# Shaping an antibody interface against an Rhs element Vgr protein

The starting design is an antibody Fv that sits across several strands and loops of an Rhs element Vgr protein from Cytophagales. All structures and binding effects described here are computed, not measured.

Target: MEVGPGSTLILSEQAKKKPALYIGPGAQLVVKKGGTLELQPHTKVTIAGQLIVEEGAHFDRSPLAEVQQLGTDKLRAK

Starting design: VH: QVQLQESGAEVMKPGASVKISCKATGYTFTRNYMEWVKQRPGHGLEWIGEINPKKQTAYYNEKFKGKATFTADTSSNTAYMQLSSLTSEDSAVYYCARLYLVEFYWGQGTTLTVSS VL: DIELTQSPATLSVTPGDSVSLSCRASQSIKNNLHWYQQKSHESPRLLIKYASQLASGIPSRFSGSGSGTDFTLSINSVETEDFGMYFCQQMTPNSLTFGGGTKLEIK

Here is the predicted structure of the unmutated complex.
Amino acid sequence: MEVGPGSTLILSEQAKKKPALYIGPGAQLVVKKGGTLELQPHTKVTIAGQLIVEEGAHFDRSPLAEVQQLGTDKLRAK
Amino acid sequence: QVQLQESGAEVMKPGASVKISCKATGYTFTRNYMEWVKQRPGHGLEWIGEINPKKQTAYYNEKFKGKATFTADTSSNTAYMQLSSLTSEDSAVYYCARLYLVEFYWGQGTTLTVSS
Amino acid sequence: DIELTQSPATLSVTPGDSVSLSCRASQSIKNNLHWYQQKSHESPRLLIKYASQLASGIPSRFSGSGSGTDFTLSINSVETEDFGMYFCQQMTPNSLTFGGGTKLEIK
């Protein structure tokens, strides 16, 4: 799965929004150059696979958003 | 290179207000939250809150509601924190910080001294 | 709120000694515990992320362990540049908190 140039994926606690994301074993989410992943307060990403933030990609997170790795080295910046 | 440059030290009297600035370079200012942190000897580090510069929306630690007010100027890539009704308890070093991935990238700190 | 309790408050050591610093959380935070160093008159610097992962550019004499509620930062053979404050820090959906710190000082 990719968040490509000009695309934005937002996690939000607001009603009818997605407050959580699970990246399963063997799966990956790639935020490509010009793409954005935004984690608003009280949201959660759980990484059993890989979350890859490429050079020139945007990772906008509140410290009140949880980023949980299930294992080591699951969140990577290139 | 990410850099957060804070305004200089301030000496203030009780009851006054102060505005601390934080100029950001080396990343897209509107695509990151800006954090504010207070540090006093014996009290460690306390998170004050954050602002989303694009949306101009702020979220405050309950302890600091009514004390701190955040603004951001996207034309100058500068975040601001105003502290009101100053008391000696507000004497501290104040950091702006940017959270990227799991790591905070800190400004150099602004020392505020409130003396009666 | 999740409290982080660090101990001891102060460690007085001679360069070359090995030390361990404790951080205890009031409830499980899994591996979401990070360690910072703050030298006198400087901003905090990340040492360890996710309890045990060495941050980029940090000497291998630093290591971290633990999960759940009990966490340890270890320094093997303290160097003179290591004196300063050490904080644990956690981020959960409802809480961003720091420990009270451990001061590492020359004996």
């Amino acid at each position: 799965m990719e968040v490509g140039p000009g695309s934005t994926l937002i996690l939000s606690e607001q009603a009818k929004k997605k407050p959580a994301l699970y990246i399963g074993p063997g799966a990956q989410l790639v935020v490509k150059k010009g793409g954005t992943l935004e984690l608003q307060p009280h949201t959660k990403v759980t990484i059993a696979g890989q979350l890859i933030v490429e050079e020139g990609a945007h990772f906008d997170r509140s410290p009140l958003a949880e980023v949980q790795q299930l294992g080591t080295d699951k969140l990577r910046a290139k | 290179q990410v850099q957060l440059q804070e305004s200089g030290a301030e000496v203030m009297k009780p009851g006054a207000s102060v505005k601390i600035s934080c100029k950001a370079t080396g990343y897209t200012f509107t695509r990151n939250y800006m954090e504010w942190v207070k540090q006093r000897p014996g009290h460690g580090l306390e998170w004050i809150g954050e602002i989303n510069p694009k949306k101009q929306t702020a979220y405050y630690n309950e302890k600091f509601k009514g004390k701190a007010t955040f603004t951001a100027d996207t034309s100058s890539n500068t975040a601001y924190m105003q502290l009101s009704s100053l008391t000696s308890e507000d004497s501290a070093v104040y950091y702006c910080a940017r959270l990227y991935l799991v790591e905070f990238y800190w400004g150099q700190g602004t020392t505020l001294t409130v003396s009666s | 709120d999740i409290e982080l309790t660090q101990s001891p408050a102060t460690l007085s050591v001679t360069p070359g000694d090995s030390v361990s610093l404790s951080c205890r959380a009031s409830q499980s935070i899994k591996n979401n515990l990070h360690w910072y160093q703050q030298k006198s008159h400087e901003s905090p610097r990340l040492l360890i992320k996710y309890a045990s992962q060495l941050a980029s550019g940090i000497p291998s004499r630093f290591s971290g362990s633990g999960s759940g509620t009990d966490f340890t930062l270890s320094i093997n053979s303290v160097e003179t540049e290591d004196f300063g404050m050490y904080f644990c820090q956690q981020m959960t959906p409802n809480s961003l908190t720091f420990g009270g710190g451990t001061k590492l000082e020359i004996k």

Numbering is sequential along each chain, and residues without a chain label belong to the target. Heavy-chain E35 and L99 and light-chain M91 and L96 surround target P63. On one side, heavy-chain loops reach F59 and L75; on the other, light-chain loops hydrogen-bond along E66 to Q69.

## The hydrophobic patch and its borders

The first variant combines heavy-chain K55->R and heavy-chain L101->M. The lysine only grazes E38 and Q40, while the leucine, in CDR-H3, rests on F59 and L75. The pair comes out ahead in the prediction and is carried forward. Arginine forms a salt bridge with E38, and methionine adds V53, R76 and A77 while keeping a backbone hydrogen bond to R61. Charge pairing and a longer, flexible hydrophobic side chain may both help, but their contributions cannot be separated.

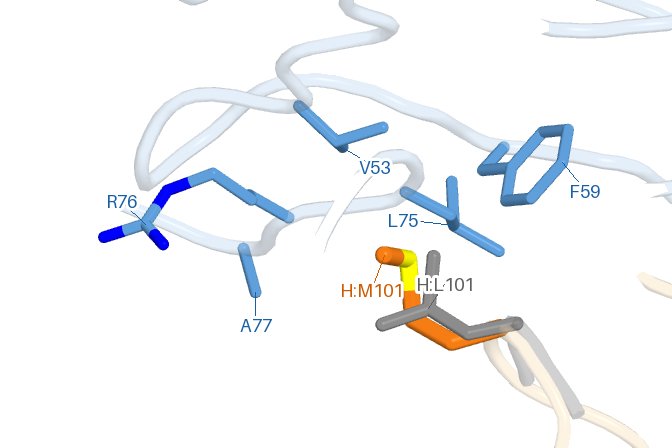
Heavy-chain L101->M beside V53, F59, L75, R76 and A77, with the old side chain gray, the new one orange and target residues blue. Each close-up shows one of several predicted models, with close polar atoms joined by dashes; the text follows the consensus of the predictions, so the two can differ.

Next come heavy-chain T30->D, N32->S and Y100->V. The threonine brushes D60, the asparagine makes a backbone hydrogen bond to it, and the tyrosine skims V53 and F59. This variant is expected to reduce affinity. Aspartate and valine make no lasting contact, and both the serine and heavy-chain Y33 lack backbone bonds to D60, suggesting a less securely seated CDR-H1.

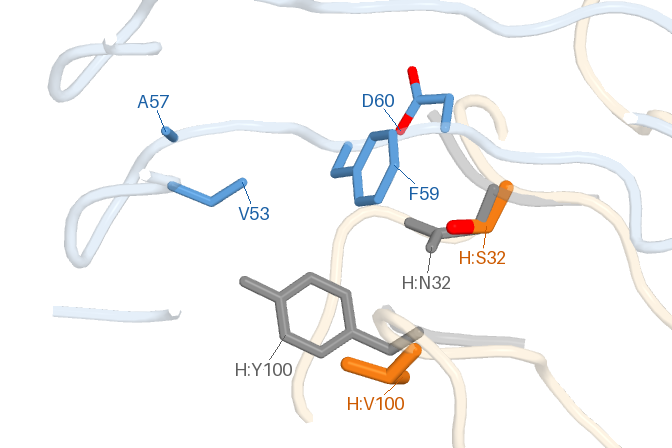
Heavy-chain N32->S and Y100->V near target V53, A57, F59 and D60.

Another variant joins heavy-chain R31->K, R55->K and M101->W, replacing residues that contact H58, E38 and the hydrophobic patch around F59, respectively. It falls far behind in the prediction. The first lysine keeps H58 and bonds to T36, but the second loses the E38 salt bridge. Tryptophan touches the same residues as methionine, though its rigid bulk may fit them less well.

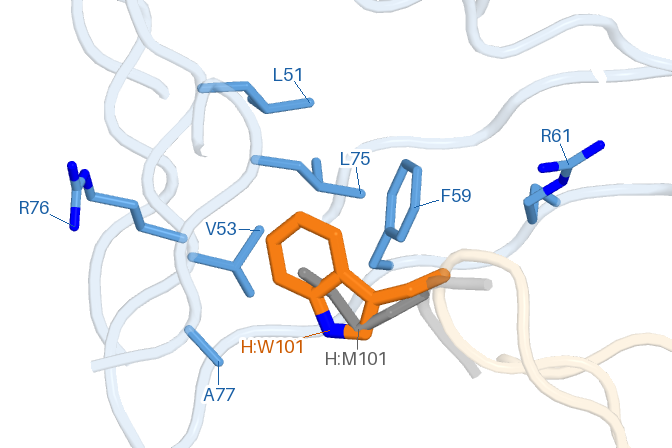
Heavy-chain M101->W among target residues including V53, F59 and L75.

Heavy-chain T28->I and T30->P are tried with light-chain Y50->H. The threonines lie against H58 and near D60, while the tyrosine bonds to the V67 backbone and leans on Q69. Predicted affinity drops. Histidine bonds to Q69 instead of V67, the H58 contact loosens, and heavy-chain Y33 again loses its D60 bond. Any of these losses could contribute.

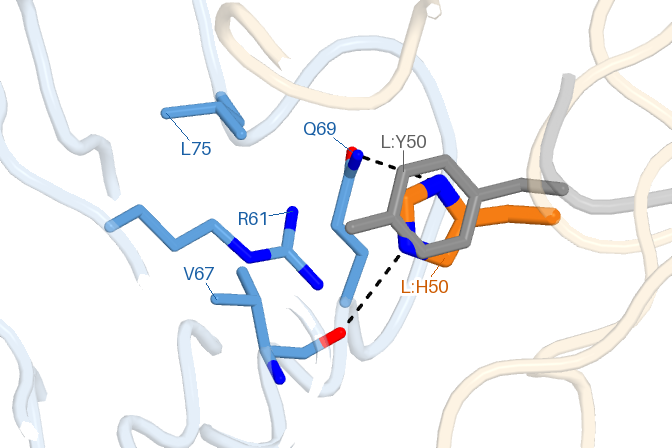
Light-chain Y50->H with target R61, V67, Q69 and L75.

## Around the D60 to L64 segment

Heavy-chain Y59->M and F104->I replace rings that lie against L64 and P63, respectively. The prediction is essentially unchanged, so neither change is kept. Methionine touches P41 and L64, while isoleucine loses P63; a gain may offset a loss.

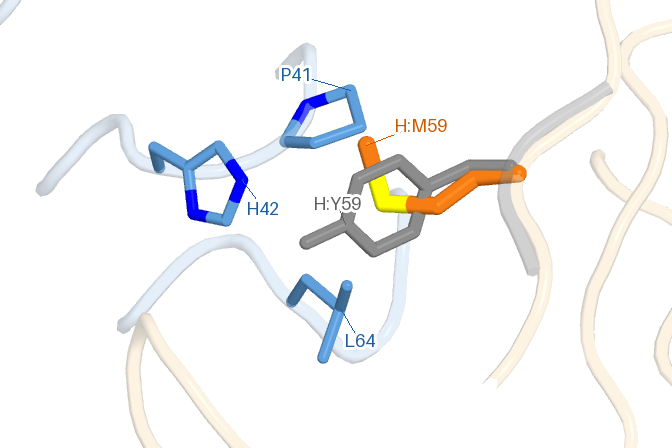
Heavy-chain Y59->M near target P41, H42 and L64.

Heavy-chain Y33->M and F104->M also replace two rings, the tyrosine covering P41 and D60 to S62, and the phenylalanine touching P63. This variant comes out level with the best design so far. Heavy-chain M104 loses P63, but heavy-chain M33 retains S62 and the backbone bond to D60, which may matter more than the ring.

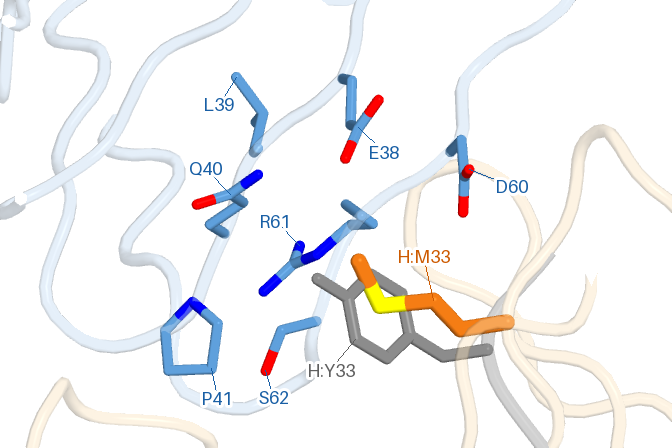
Heavy-chain Y33->M beside target residues including P41, D60, R61 and S62.

Heavy-chain T28->I and N32->H accompany light-chain N94->D. The old residues respectively touch H58, bond to D60, and graze H42 and L64. The combination comes out behind in the prediction. Aspartate remains peripheral and isoleucine only brushes H58, while histidine and heavy-chain Y33 both lack backbone bonds to D60. Disturbance of CDR-H1 is again a plausible cause.

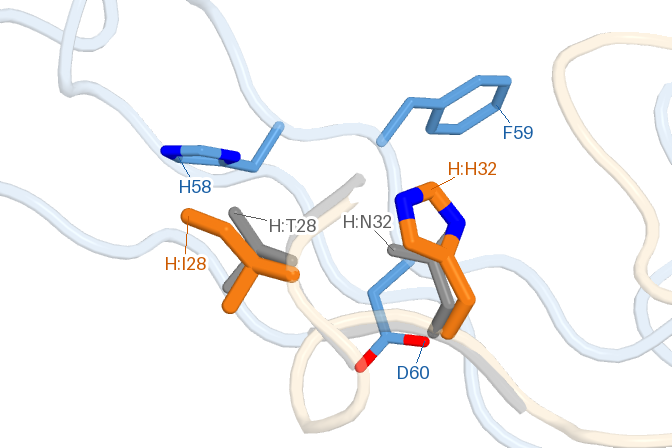
Heavy-chain N32->H and T28->I near target H58, F59 and D60.

Light-chain T92->N alters a CDR-L3 residue at the fringe of P63 and L64. No appreciable change in affinity is expected. Asparagine stays equally peripheral, which probably explains the tolerance.

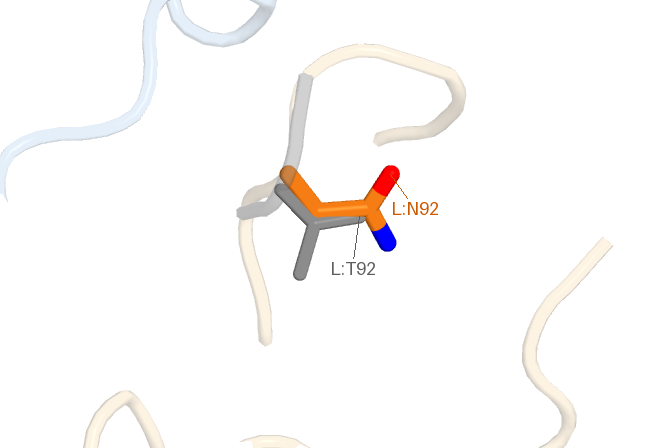
Light-chain T92->N, with no target residue close enough to draw.

## The rim near Q68 and F59

Light-chain K30->N removes a lysine that touches Q68 but lies near the similarly charged K44. The prediction holds steady. Asparagine avoids the repulsion yet scarcely reaches Q68, so the effects may cancel.

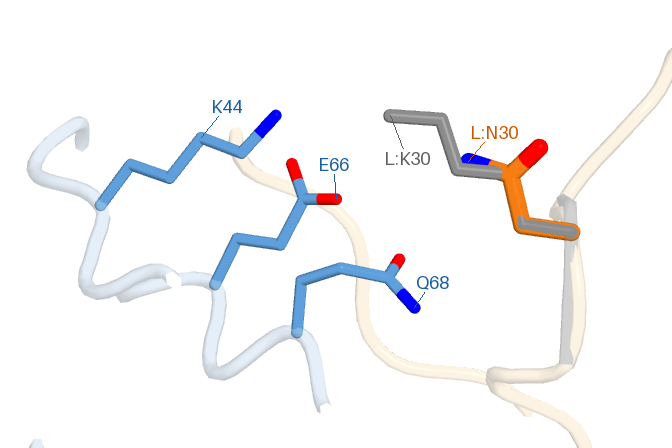
Light-chain K30->N near target K44, E66 and Q68.

Heavy-chain Y100->F takes the hydroxyl off a ring in light contact with V53 and F59. Predicted affinity stays about the same. Phenylalanine settles closer to both, but this extra packing apparently adds little.

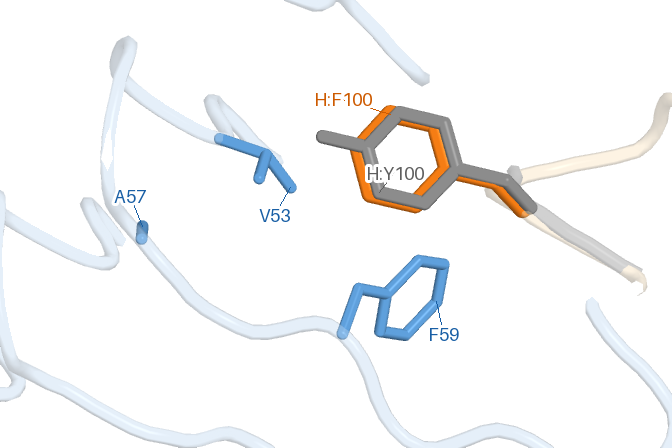
Heavy-chain Y100->F beside target V53, A57 and F59.

Light-chain K30->T revisits the lysine between Q68 and K44. The variant ties with the best design so far. Threonine hydrogen-bonds to Q68, but a rim bond may merely replace one to water.

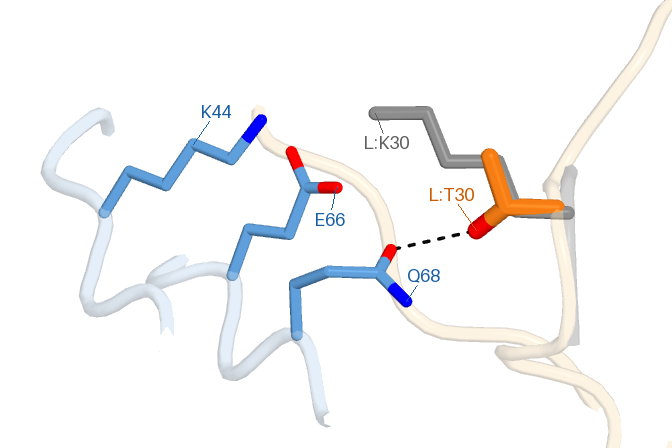
Light-chain K30->T near target K44, E66 and Q68.

Light-chain K30->R and Y50->H replace that lysine and the tyrosine bonded to the V67 backbone. Together they are expected to reduce affinity. Arginine hardly reaches Q68, and histidine only grazes V67 and Q69. Both variants carrying this histidine lose the V67 bond and fall behind, suggesting that tyrosine's reach matters, although the change is never tested alone.

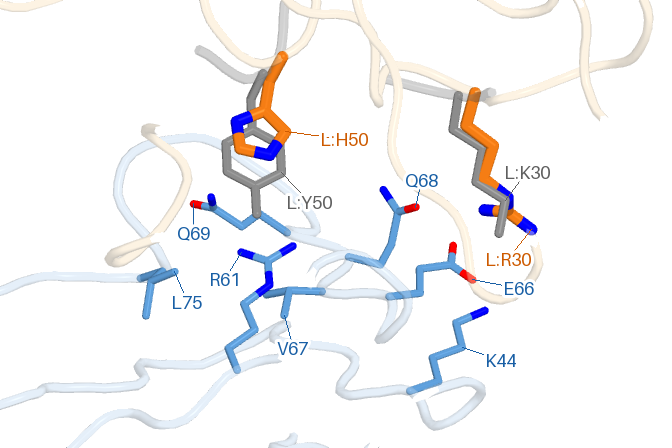
Light-chain K30->R and Y50->H with target residues including K44, V67, Q68 and Q69.

## The core at R61 and P63

Heavy-chain L99->E puts an acid where leucine nestles against R61 and P63. It comes out far behind in the prediction. Glutamate does form a salt bridge with R61, but heavy-chain Y33 loses its hold on D60. Stripping water from a charge in the core probably costs more than the bridge repays.

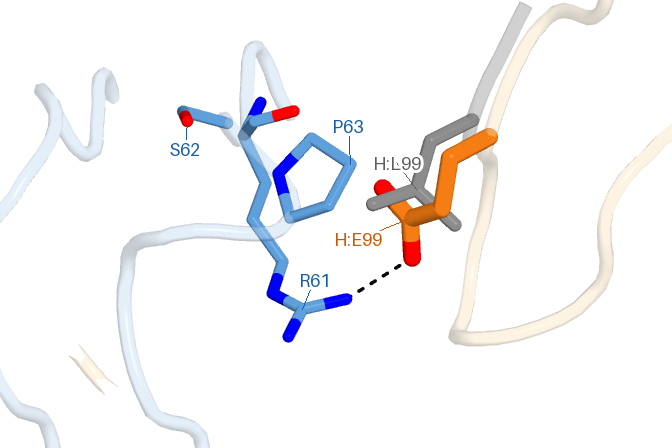
Heavy-chain L99->E beside target R61, S62 and P63.

Heavy-chain L99->R changes the same leucine, alongside heavy-chain E50->T, at a residue bonded to S62, and the peripheral light-chain T92->N. A large loss of affinity is predicted. The complex cannot be modelled reliably, so the new contacts are unknown. The result fits a core that disfavors either charge in place of leucine, though removing the glutamate could also matter.

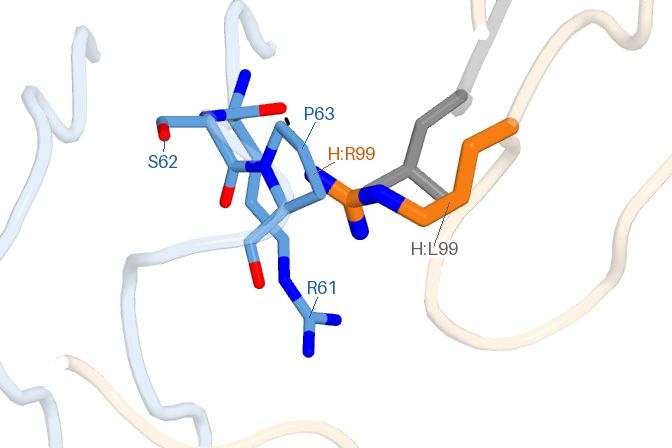
Heavy-chain L99->R with target R61, S62 and P63.

## The E66 to D73 stretch and the H58 edge

Light-chain P93->S replaces a proline that touches H42 and E66 and makes a backbone bond to H42. The change is expected to enhance affinity and joins heavy-chain R55 and M101 in the best design so far. The backbone now bonds to E66, as does light-chain T92, while light-chain N32 gives up its E66 bond. Unlike proline, serine has a backbone NH and more freedom to turn, which may let CDR-L3 settle around the acid.

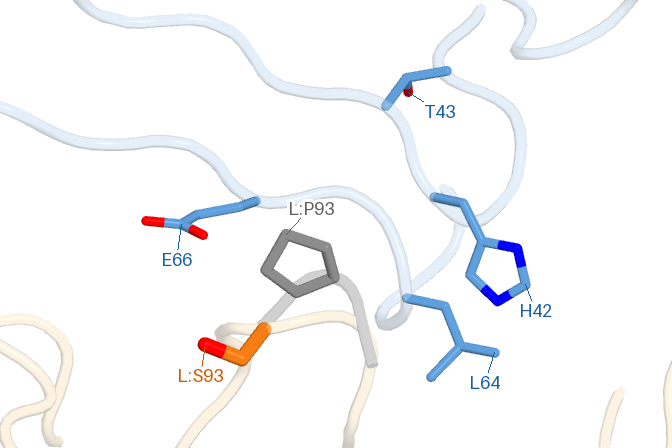
Light-chain P93->S near target H42, T43, L64 and E66.

Heavy-chain T28->I is now tried alone, where threonine only brushes H58. The prediction hardly moves. Isoleucine makes similarly faint contact, hinting that its companion changes caused the earlier setbacks.

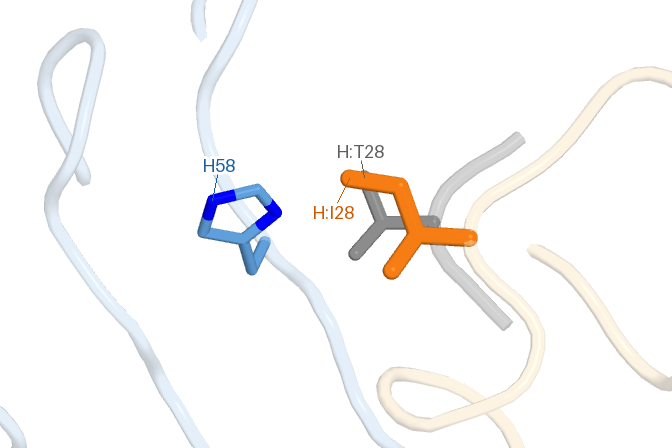
Heavy-chain T28->I beside target H58.

Heavy-chain R31->Q is combined with light-chain K30->N and Q53->E. The arginine bonds to T36 and touches H58, the lysine lies on Q68, and the light-chain glutamine bonds to Q69 and touches T72. This variant comes out ahead in the prediction, and all three changes are kept. Glutamate retains Q69 and T72 and adds a bond to the D73 backbone, despite their like charges. Heavy-chain Q31 keeps only H58, and heavy-chain K54 gains salt bridges to E38 and D60. Asparagine removes the repulsion with K44 but makes no difference alone in the earlier variant, so the other changes are likelier contributors.

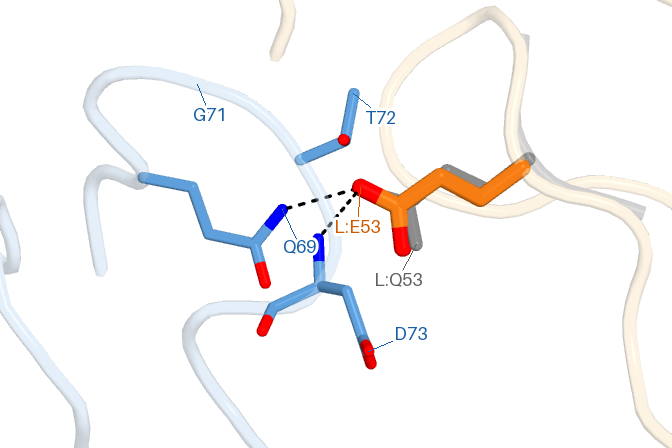
Light-chain Q53->E near target Q69, G71, T72 and D73.

## The whole interface

The best design overall carries heavy-chain R31->Q, K55->R and L101->M with light-chain K30->N, Q53->E and P93->S. It comes out far ahead of the start in the prediction, with a confidently modelled interface.

Final design: VH: QVQLQESGAEVMKPGASVKISCKATGYTFTQNYMEWVKQRPGHGLEWIGEINPKRQTAYYNEKFKGKATFTADTSSNTAYMQLSSLTSEDSAVYYCARLYMVEFYWGQGTTLTVSS VL: DIELTQSPATLSVTPGDSVSLSCRASQSINNNLHWYQQKSHESPRLLIKYASELASGIPSRFSGSGSGTDFTLSINSVETEDFGMYFCQQMTSNSLTFGGGTKLEIK

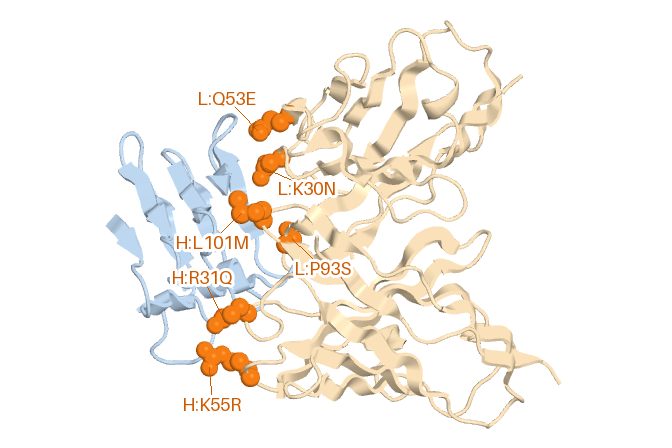
The final complex, with the target pale blue, the binder pale orange and side chains that differ from the start as orange spheres.

The predictions favor a hydrophobic center, with leucine at heavy-chain 99 against R61 and P63 and flexible methionine at heavy-chain 101 over V53, F59 and L75. Around it, they favor basic heavy-chain K54 and R55 facing E38, and a CDR-H1 backbone bonded to D60. Along the polar stretch, they favor light-chain S93 at E66, light-chain Y50 at V67 and light-chain E53 near D73. Of these side chains, only the leucine and serine are supported by single changes.

The predictions disfavor charge at heavy-chain 99 and, less certainly, tryptophan at heavy-chain 101, replacement of heavy-chain N32 and histidine at light-chain 50. An extra contact at the rim often leaves predicted affinity unchanged.